The target is the ATP-dependent Clp protease adapter protein ClpS from Sutterella.

Target sequence: MTVDSSCGTAAEKERGEERSPDRWMVVFLNDDYTPFDWVIDVLIRIFERTPVDAMTVTRSVHQQGRGIAGVYPRVKALRLVAKCMSEARRDGYPFTCIAVPAEGGGLSL

Starting antibody Fv, with heavy (HC) and light (LC) chains each numbered sequentially: VH: QVQLVQSGAEVKKPGSSVKVSCKASGYTDTKKEMHWVRQAPGQGLEWIGYIIPRYGFTEYNQNFKDKATITADESTNTAYMELSSLRSEDTAFYFCARRRGGYSYWGQGTTVTVSS VL: DIQLTQSPSSLSASVGDRVTMSCKSSQSLLDEDLGGSYLAWYQQKPGKAPKLLIYWGSTLKSGVPSRFSGSGSGTDFTLTISSLQPEDIATYYCHQYGRRGTFGGGTKLEIK

Folding the sequences together gives this model.
Amino acid sequence: MTVDSSCGTAAEKERGEERSPDRWMVVFLNDDYTPFDWVIDVLIRIFERTPVDAMTVTRSVHQQGRGIAGVYPRVKALRLVAKCMSEARRDGYPFTCIAVPAEGGGLSL
Amino acid sequence: QVQLVQSGAEVKKPGSSVKVSCKASGYTDTKKEMHWVRQAPGQGLEWIGYIIPRYGFTEYNQNFKDKATITADESTNTAYMELSSLRSEDTAFYFCARRRGGYSYWGQGTTVTVSS
Amino acid sequence: DIQLTQSPSSLSASVGDRVTMSCKSSQSLLDEDLGGSYLAWYQQKPGKAPKLLIYWGSTLKSGVPSRFSGSGSGTDFTLTISSLQPEDIATYYCHQYGRRGTFGGGTKLEIK
């Protein structure tokens, strides 16, 4: 977690969203063990993707090593990551997802 | 618990095709993987591929990509594996299995014999 | 692709003996975060489907007799039968159970 309490950070927030990351991508990372049926279920249930969209994201995870589950405000993105990771460990899977800022050169849907 | 019941033994001529079925019963989830495994006579186990029946999502061992076609019918909880252009080396036991931290549930196996 | 090598290919022992067999993986199967290995052991009797004995490297499946145990991690794994019983005659397979799983060649166990 990077928190900047400098005066420059406050001024940047006042000038607009592009200077302050308030949109975060949740990125799913591939592994060789997590079943794709579990990945699809999580995308539908936690990330509220349609079945078609969930399959598309899952194909990206399989073929490209990663896929974007969605884009959310920071607090929500972190909460969804925590819920998803908790369920993965409960179910015994090495599945990993991360939240990264969507600003600038970040991943997109 | 889950029970997997496969179709009966098949005797086929070279050049023909065969379709083996695997019906899941009990508490089953059609969103879960169904795997197929081959065992040639006197040989070890070899993974063929799997399907997620709800979504039709498949993945194949490269060695079987031109030999096997895996399908499913979600309404009957049945997965299928079709073997095409049969040759004598396709003679084997064929199993379906569920993957849950290893293969916890297996079908009883289907013998496919290819002879003239 | 991950290769599994089992040894010995066949093994003969007497009832009551301690029996061990080995499975070696070409790549580590250890999950450093979860602390286990993606390796399973199966017992297969002639004409029957394989039966899962051990998963996660060393976790005994419910209902499997406690004389079976799995040990090792990473690349080197051992299945042990502490006191061989007549009904343990079978071929034993190791398996890395990723989505694209691979099996070892098997160890055939016979009673002397």

All structures and outcomes here are computed predictions, and none has been tested experimentally.

Round 1 puts lysine in place of HC Glu33, which lies against the target's Pro35 and Asp37 and hydrogen-bonds to Asp37 through its backbone, despite their like charges. With lysine, predicted binding comes out far weaker than for the starting design, our initial reference. Reversing the charge looks attractive on paper, but no reliable pose emerges to explain the loss.

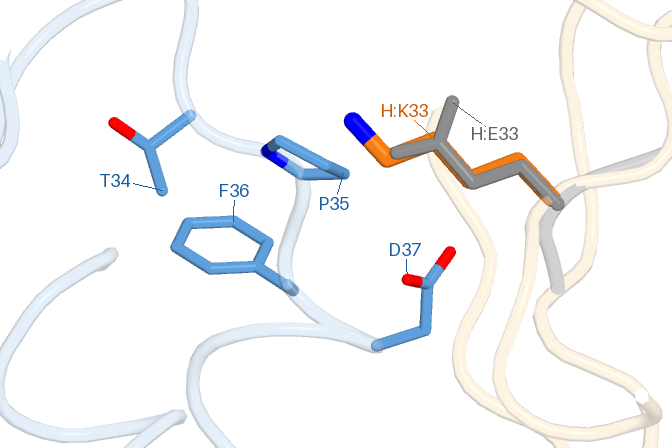
Lysine in place of HC Glu33, overlaid on the earlier pose near target Pro35 and Asp37, with the old side chain gray, the new one orange and target residues blue. In every panel, a dashed line is a polar contact in that particular model; a bond that most other predictions lack is treated as absent in the text.

Round 2 tries tyrosine in place of LC Arg99. This CDR-L3 arginine hydrogen-bonds to target Asn30 and the backbone of Asp31 and Thr34, rests against Asp32 and Phe36, and pairs backbone to backbone with Asp32. The variant behaves as a badly compromised binder in the prediction. Its pose is uncertain, but tyrosine probably cannot reproduce arginine's spread of hydrogen bonds.

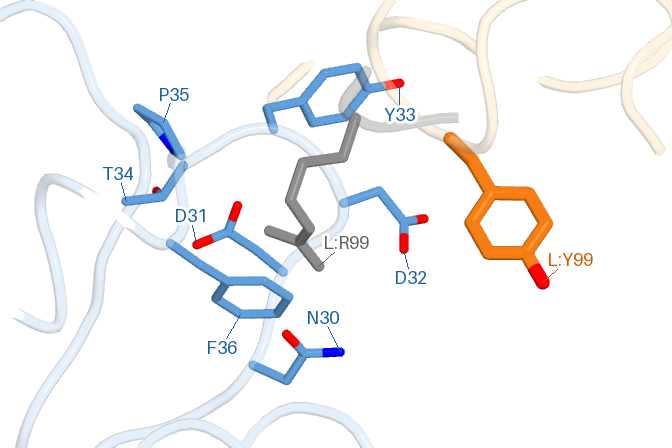
Tyrosine in place of LC Arg99, overlaid on the earlier pose beside target Asn30 through Phe36.

Round 3 brings histidine in place of HC Gly101, a CDR-H3 residue with no consistent target contact. Its predicted binding is judged better, and it becomes the reference. Histidine hydrogen-bonds to the backbone of target Asp91 and leans on Tyr93, apparently reaching a loop that glycine leaves unused.

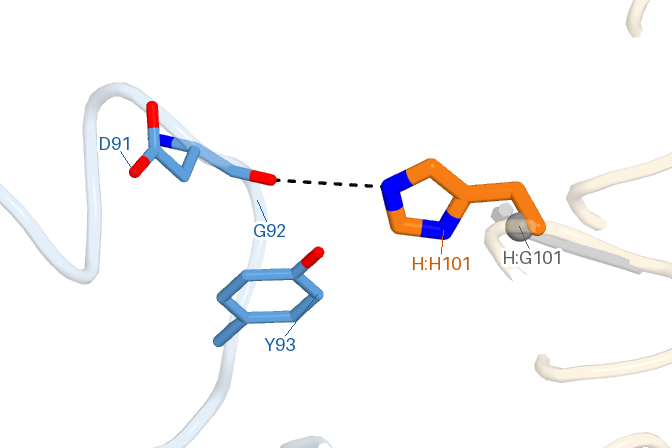
Histidine in place of HC Gly101, with target Asp91, Gly92 and Tyr93.

Round 4 tests aspartate in place of HC Phe57, which sits in CDR-H2 against target Phe36, Arg59 and His62. This is likely a far poorer binder than the reference. Aspartate still touches Phe36 and forms a salt bridge with Arg59, but HC Lys32 loses its salt bridge to target Asp37 and HC Glu59 leaves His62. The new charge pair seems a poor trade for hydrophobic packing.

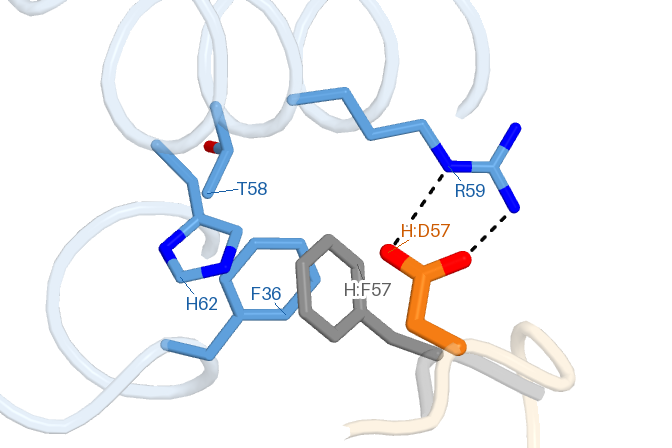
Aspartate in place of HC Phe57, with target Phe36, Arg59 and His62.

In round 5, the mutation is tyrosine in place of LC Asp31, which only grazes target Pro94 from CDR-L1. Predicted binding comes out stronger, so the reference now carries this tyrosine along with HC His101. The ring settles against target Tyr33 and Pro94, whose own rings plausibly suit it better than a carboxylate. LC Leu34 also reaches Pro94, and LC Tyr38 gains a hydrogen bond to the backbone of target Gly92.

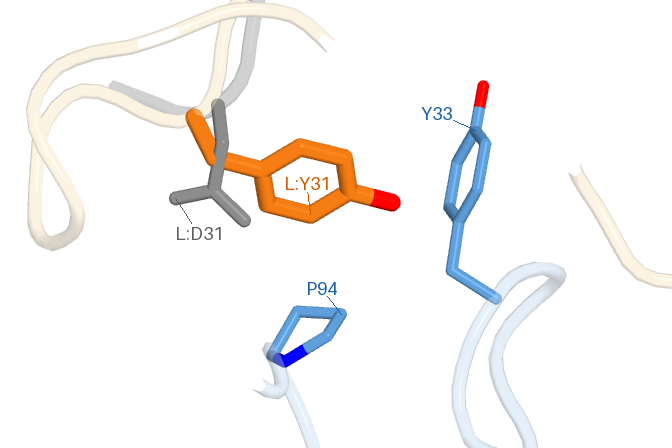
Tyrosine in place of LC Asp31, with target Tyr33 and Pro94.

Round 6 puts asparagine in place of HC Ile52, a CDR-H2 residue resting on target Phe36 and Asp37. The variant behaves as a weaker binder in the model. Asparagine keeps Asp37 but loses Phe36, suggesting that the aromatic ring needs a nonpolar neighbor here.

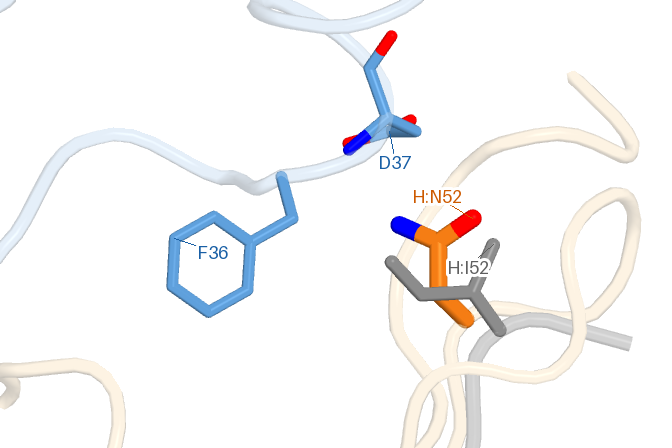
Asparagine in place of HC Ile52, with target Phe36 and Asp37.

Round 7 tries histidine in place of LC Arg99, the hydrogen-bond partner of target Asn30, Asp31 and Thr34. Its predicted binding is judged worse. Histidine preserves the backbone pairing with Asp32 and the packing on Asp32 and Phe36, but the other hydrogen bonds vanish, probably because it lacks arginine's reach.

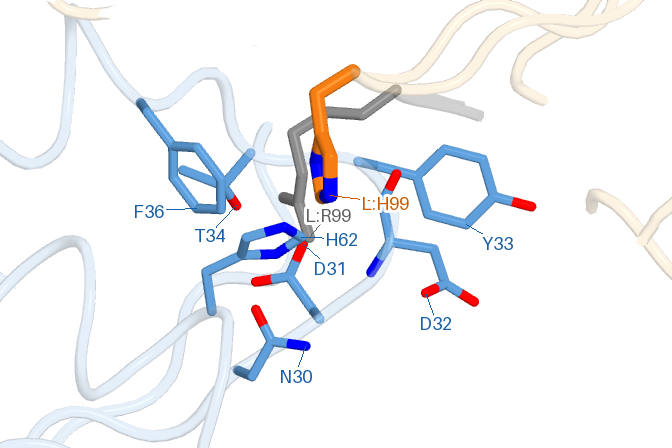
Histidine in place of LC Arg99, with target Asn30 through Thr34, Phe36 and His62.

Round 8 has isoleucine in place of HC Phe57, whose ring meets target Phe36, Arg59 and His62. This is likely on par with the reference, which stays unchanged. Isoleucine keeps only Phe36, so hydrophobic contact with that ring may matter more than aromaticity.

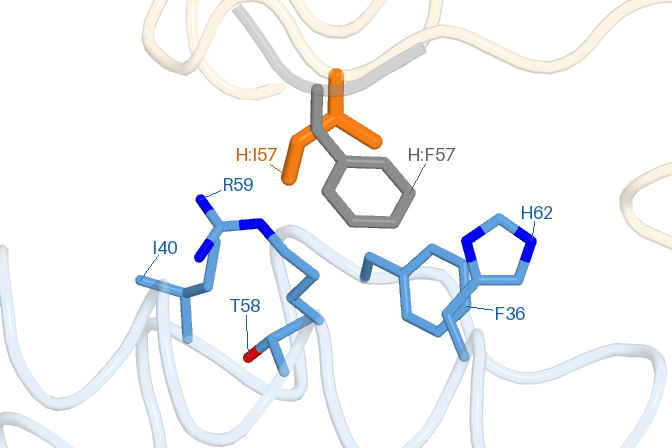
Isoleucine in place of HC Phe57, with target Phe36, Arg59 and His62.

Round 9 tests threonine in place of HC Glu33, the CDR-H1 residue that in the current reference merely sits near the like charge of target Asp37. Predicted binding comes out about equal, and glutamate stays. Threonine touches Asp37 and hydrogen-bonds to it through its backbone, while neighboring HC residues gain target Ile40, Ile44 and Pro51 but lose contacts with Phe36 and His62. These shifts may cancel, or the charge clash may simply cost little.

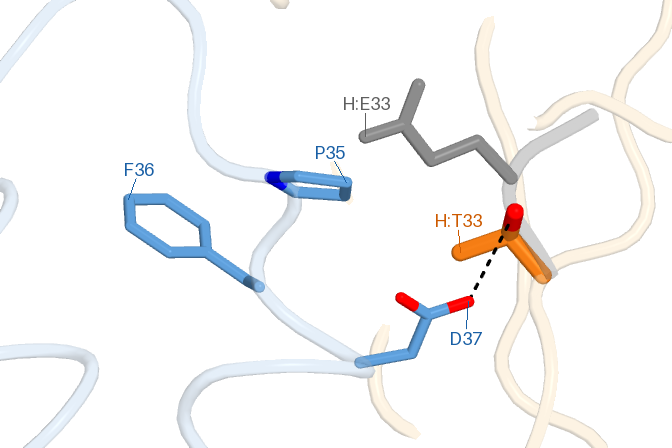
Threonine in place of HC Glu33, with target Pro35, Phe36 and Asp37.

Round 10 puts serine in place of HC Tyr55, which extends from CDR-H2 onto target Ile40 and Met55. The variant behaves as a compromised binder in the prediction. Serine retains only Met55, and HC Phe57 slips off target Arg59. Serine is presumably too small to cover this hydrophobic helical surface.

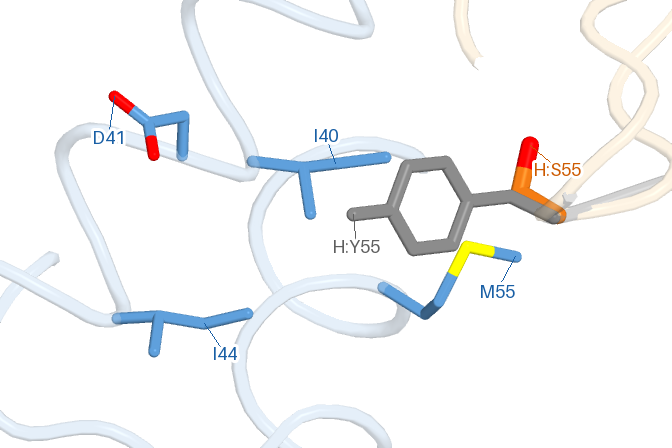
Serine in place of HC Tyr55, with target Ile40, Ile44 and Met55.

Round 11 brings serine in place of LC Arg99, which spans the target loop from Asn30 to Thr34 and touches Phe36. Its predicted binding is judged far worse. Only the backbone pairing with Asp32 survives at this position, so the side chain appears to supply most of arginine's value.

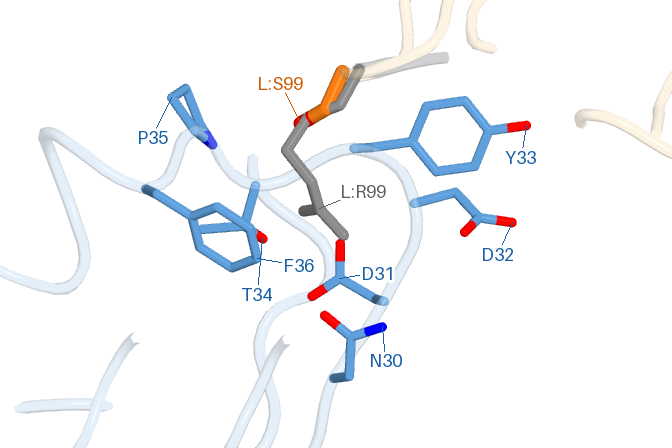
Serine in place of LC Arg99, with target Asn30 through Phe36.

Round 12 tries valine in place of LC Arg99, with its same contacts along that loop. This is likely a much poorer binder than the reference. Valine keeps the backbone pairing and touches target Asp32 and Tyr33, but loses Phe36 and has no side-chain donor. Nonpolar packing seems no substitute for the hydrogen bonds.

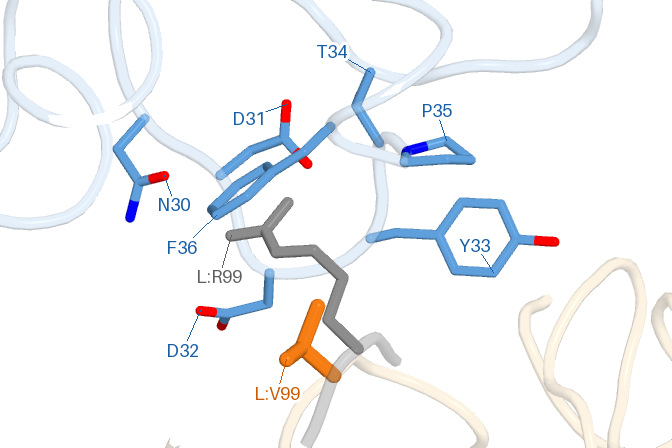
Valine in place of LC Arg99, with target Asn30 through Phe36.

In round 13, the mutation is asparagine in place of HC Phe57, the neighbor of target Phe36, Arg59 and His62. Predicted binding comes out weaker. Asparagine leaves those residues and only brushes target Ile40 and Met55. Together with the aspartate and isoleucine results, this points to a preference for hydrophobic side chains.

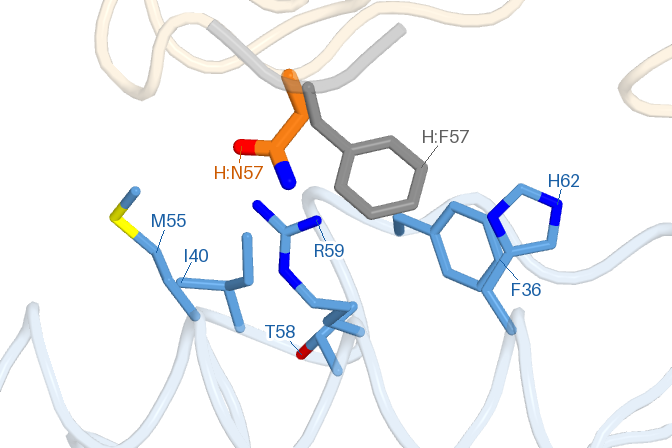
Asparagine in place of HC Phe57, with target Phe36, Ile40, Met55, Arg59 and His62.

Round 14 revisits tyrosine in place of LC Arg99, now with HC His101 and LC Tyr31 present and arginine still bonded to target Asn30, Asp31 and Thr34. The variant again behaves as a badly compromised binder in the model. This time there is a pose: tyrosine pairs with the Asp32 backbone and lies against Asp32, Phe36 and His62. Bulk apparently cannot make up for the missing hydrogen bonds.

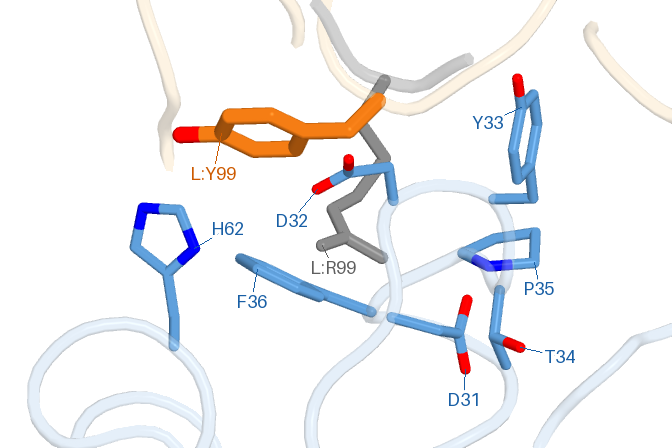
Tyrosine in place of LC Arg99, with target Asp31 through Phe36 and His62.

Round 15 puts leucine in place of HC Tyr50, a CDR-H2 residue in marginal contact with target Phe36. Its predicted binding is judged better, and it joins the reference. Leucine packs properly against Phe36, and HC Glu33 gains hydrogen bonds to the backbone of Phe36 and Asp37, though HC Phe57 and HC Glu59 leave target His62. The smaller side chain may let this region seat more closely.

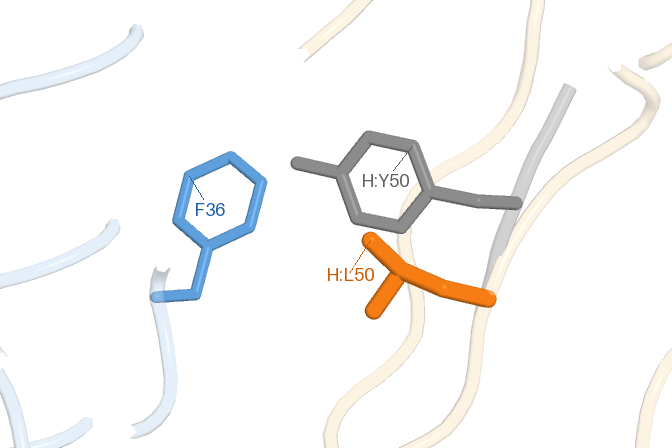
Leucine in place of HC Tyr50, with target Phe36.

Round 16 tests glutamine in place of HC Ile52, still resting on target Phe36 and Asp37. This is likely a far poorer binder than the reference. Like asparagine, glutamine keeps only Asp37, and HC Glu33 also loses its hydrogen bonds to Phe36 and Asp37. Isoleucine may both cover the ring and support the neighboring bonds.

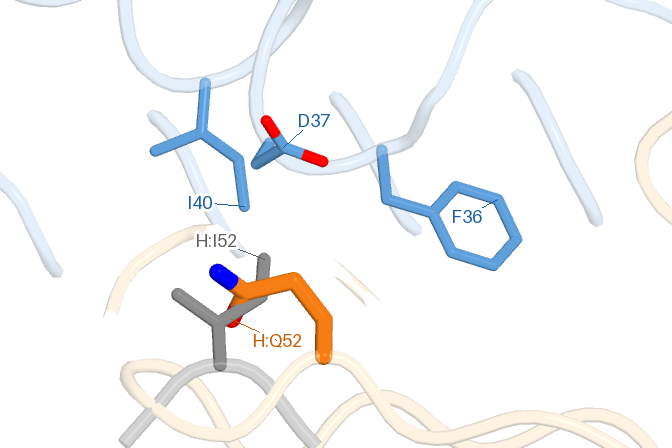
Glutamine in place of HC Ile52, with target Phe36, Asp37 and Ile40.

Round 17 has glycine in place of LC Tyr38, which lies on target Tyr33 and Pro94 and hydrogen-bonds to the Gly92 backbone. Predicted binding comes out about equal, and the reference keeps tyrosine. Glycine hardly reaches Tyr33, so the contacts do not explain this tolerance, although LC Tyr31 may cover the patch well enough.

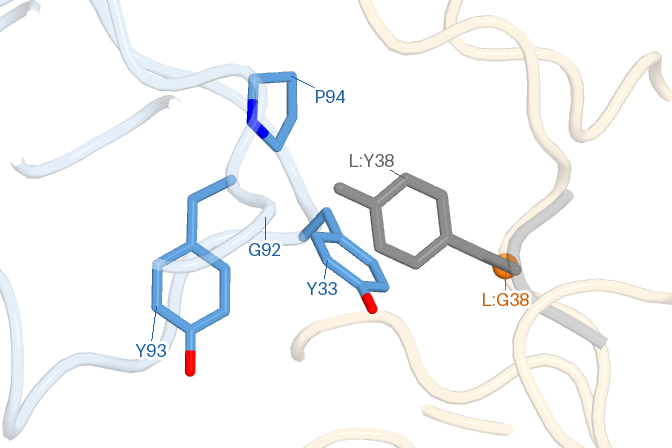
Glycine in place of LC Tyr38, with target Tyr33, Gly92 and Pro94.

Round 18 tries threonine in place of HC Tyr55, which now covers target Ile40, Ile44, Pro51 and Met55. The variant behaves as a weaker binder in the prediction. Like serine, threonine holds only Met55, again suggesting that this surface needs a large side chain.

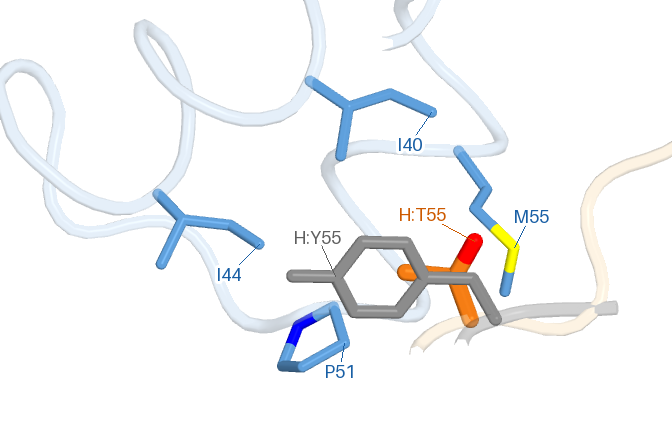
Threonine in place of HC Tyr55, with target Ile40, Ile44, Pro51 and Met55.

The best design overall is the round 15 reference, carrying HC Leu50, HC His101 and LC Tyr31. It is predicted to bind far better than the starting design, with a confidently modelled interface.

Final sequence: VH: QVQLVQSGAEVKKPGSSVKVSCKASGYTDTKKEMHWVRQAPGQGLEWIGLIIPRYGFTEYNQNFKDKATITADESTNTAYMELSSLRSEDTAFYFCARRRHGYSYWGQGTTVTVSS VL: DIQLTQSPSSLSASVGDRVTMSCKSSQSLLYEDLGGSYLAWYQQKPGKAPKLLIYWGSTLKSGVPSRFSGSGSGTDFTLTISSLQPEDIATYYCHQYGRRGTFGGGTKLEIK

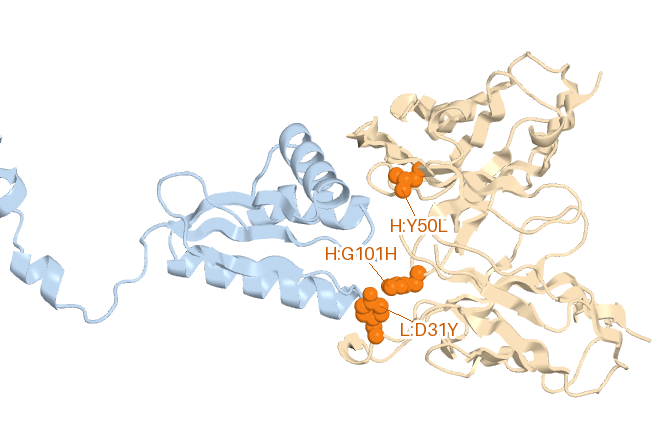
The whole final complex, with the target pale blue, the binder pale orange and the side chains that differ from the start as orange spheres.

For this target, the predictions favor arginine at LC 99, donating hydrogen bonds to the target's Asn30 to Thr34 loop, and every replacement tried there does worse. Around target Phe36 they favor hydrophobic side chains: leucine at HC 50, isoleucine at HC 52, and phenylalanine or isoleucine at HC 57. A large residue such as tyrosine at HC 55 covers target Ile40, Ile44, Pro51 and Met55. Tyrosine at LC 31 suits target Tyr33 and Pro94, while histidine at HC 101 engages Asp91 to Tyr93. All the retained mutations fill positions that previously made little or no contact.

The predictions argue against polar side chains at HC 52 or HC 57, small ones at HC 55, and charges placed just to complement a nearby target charge, as with HC Lys33 and HC Asp57. There is more latitude for threonine at HC 33 or glycine at LC 38, though neither improves predicted binding.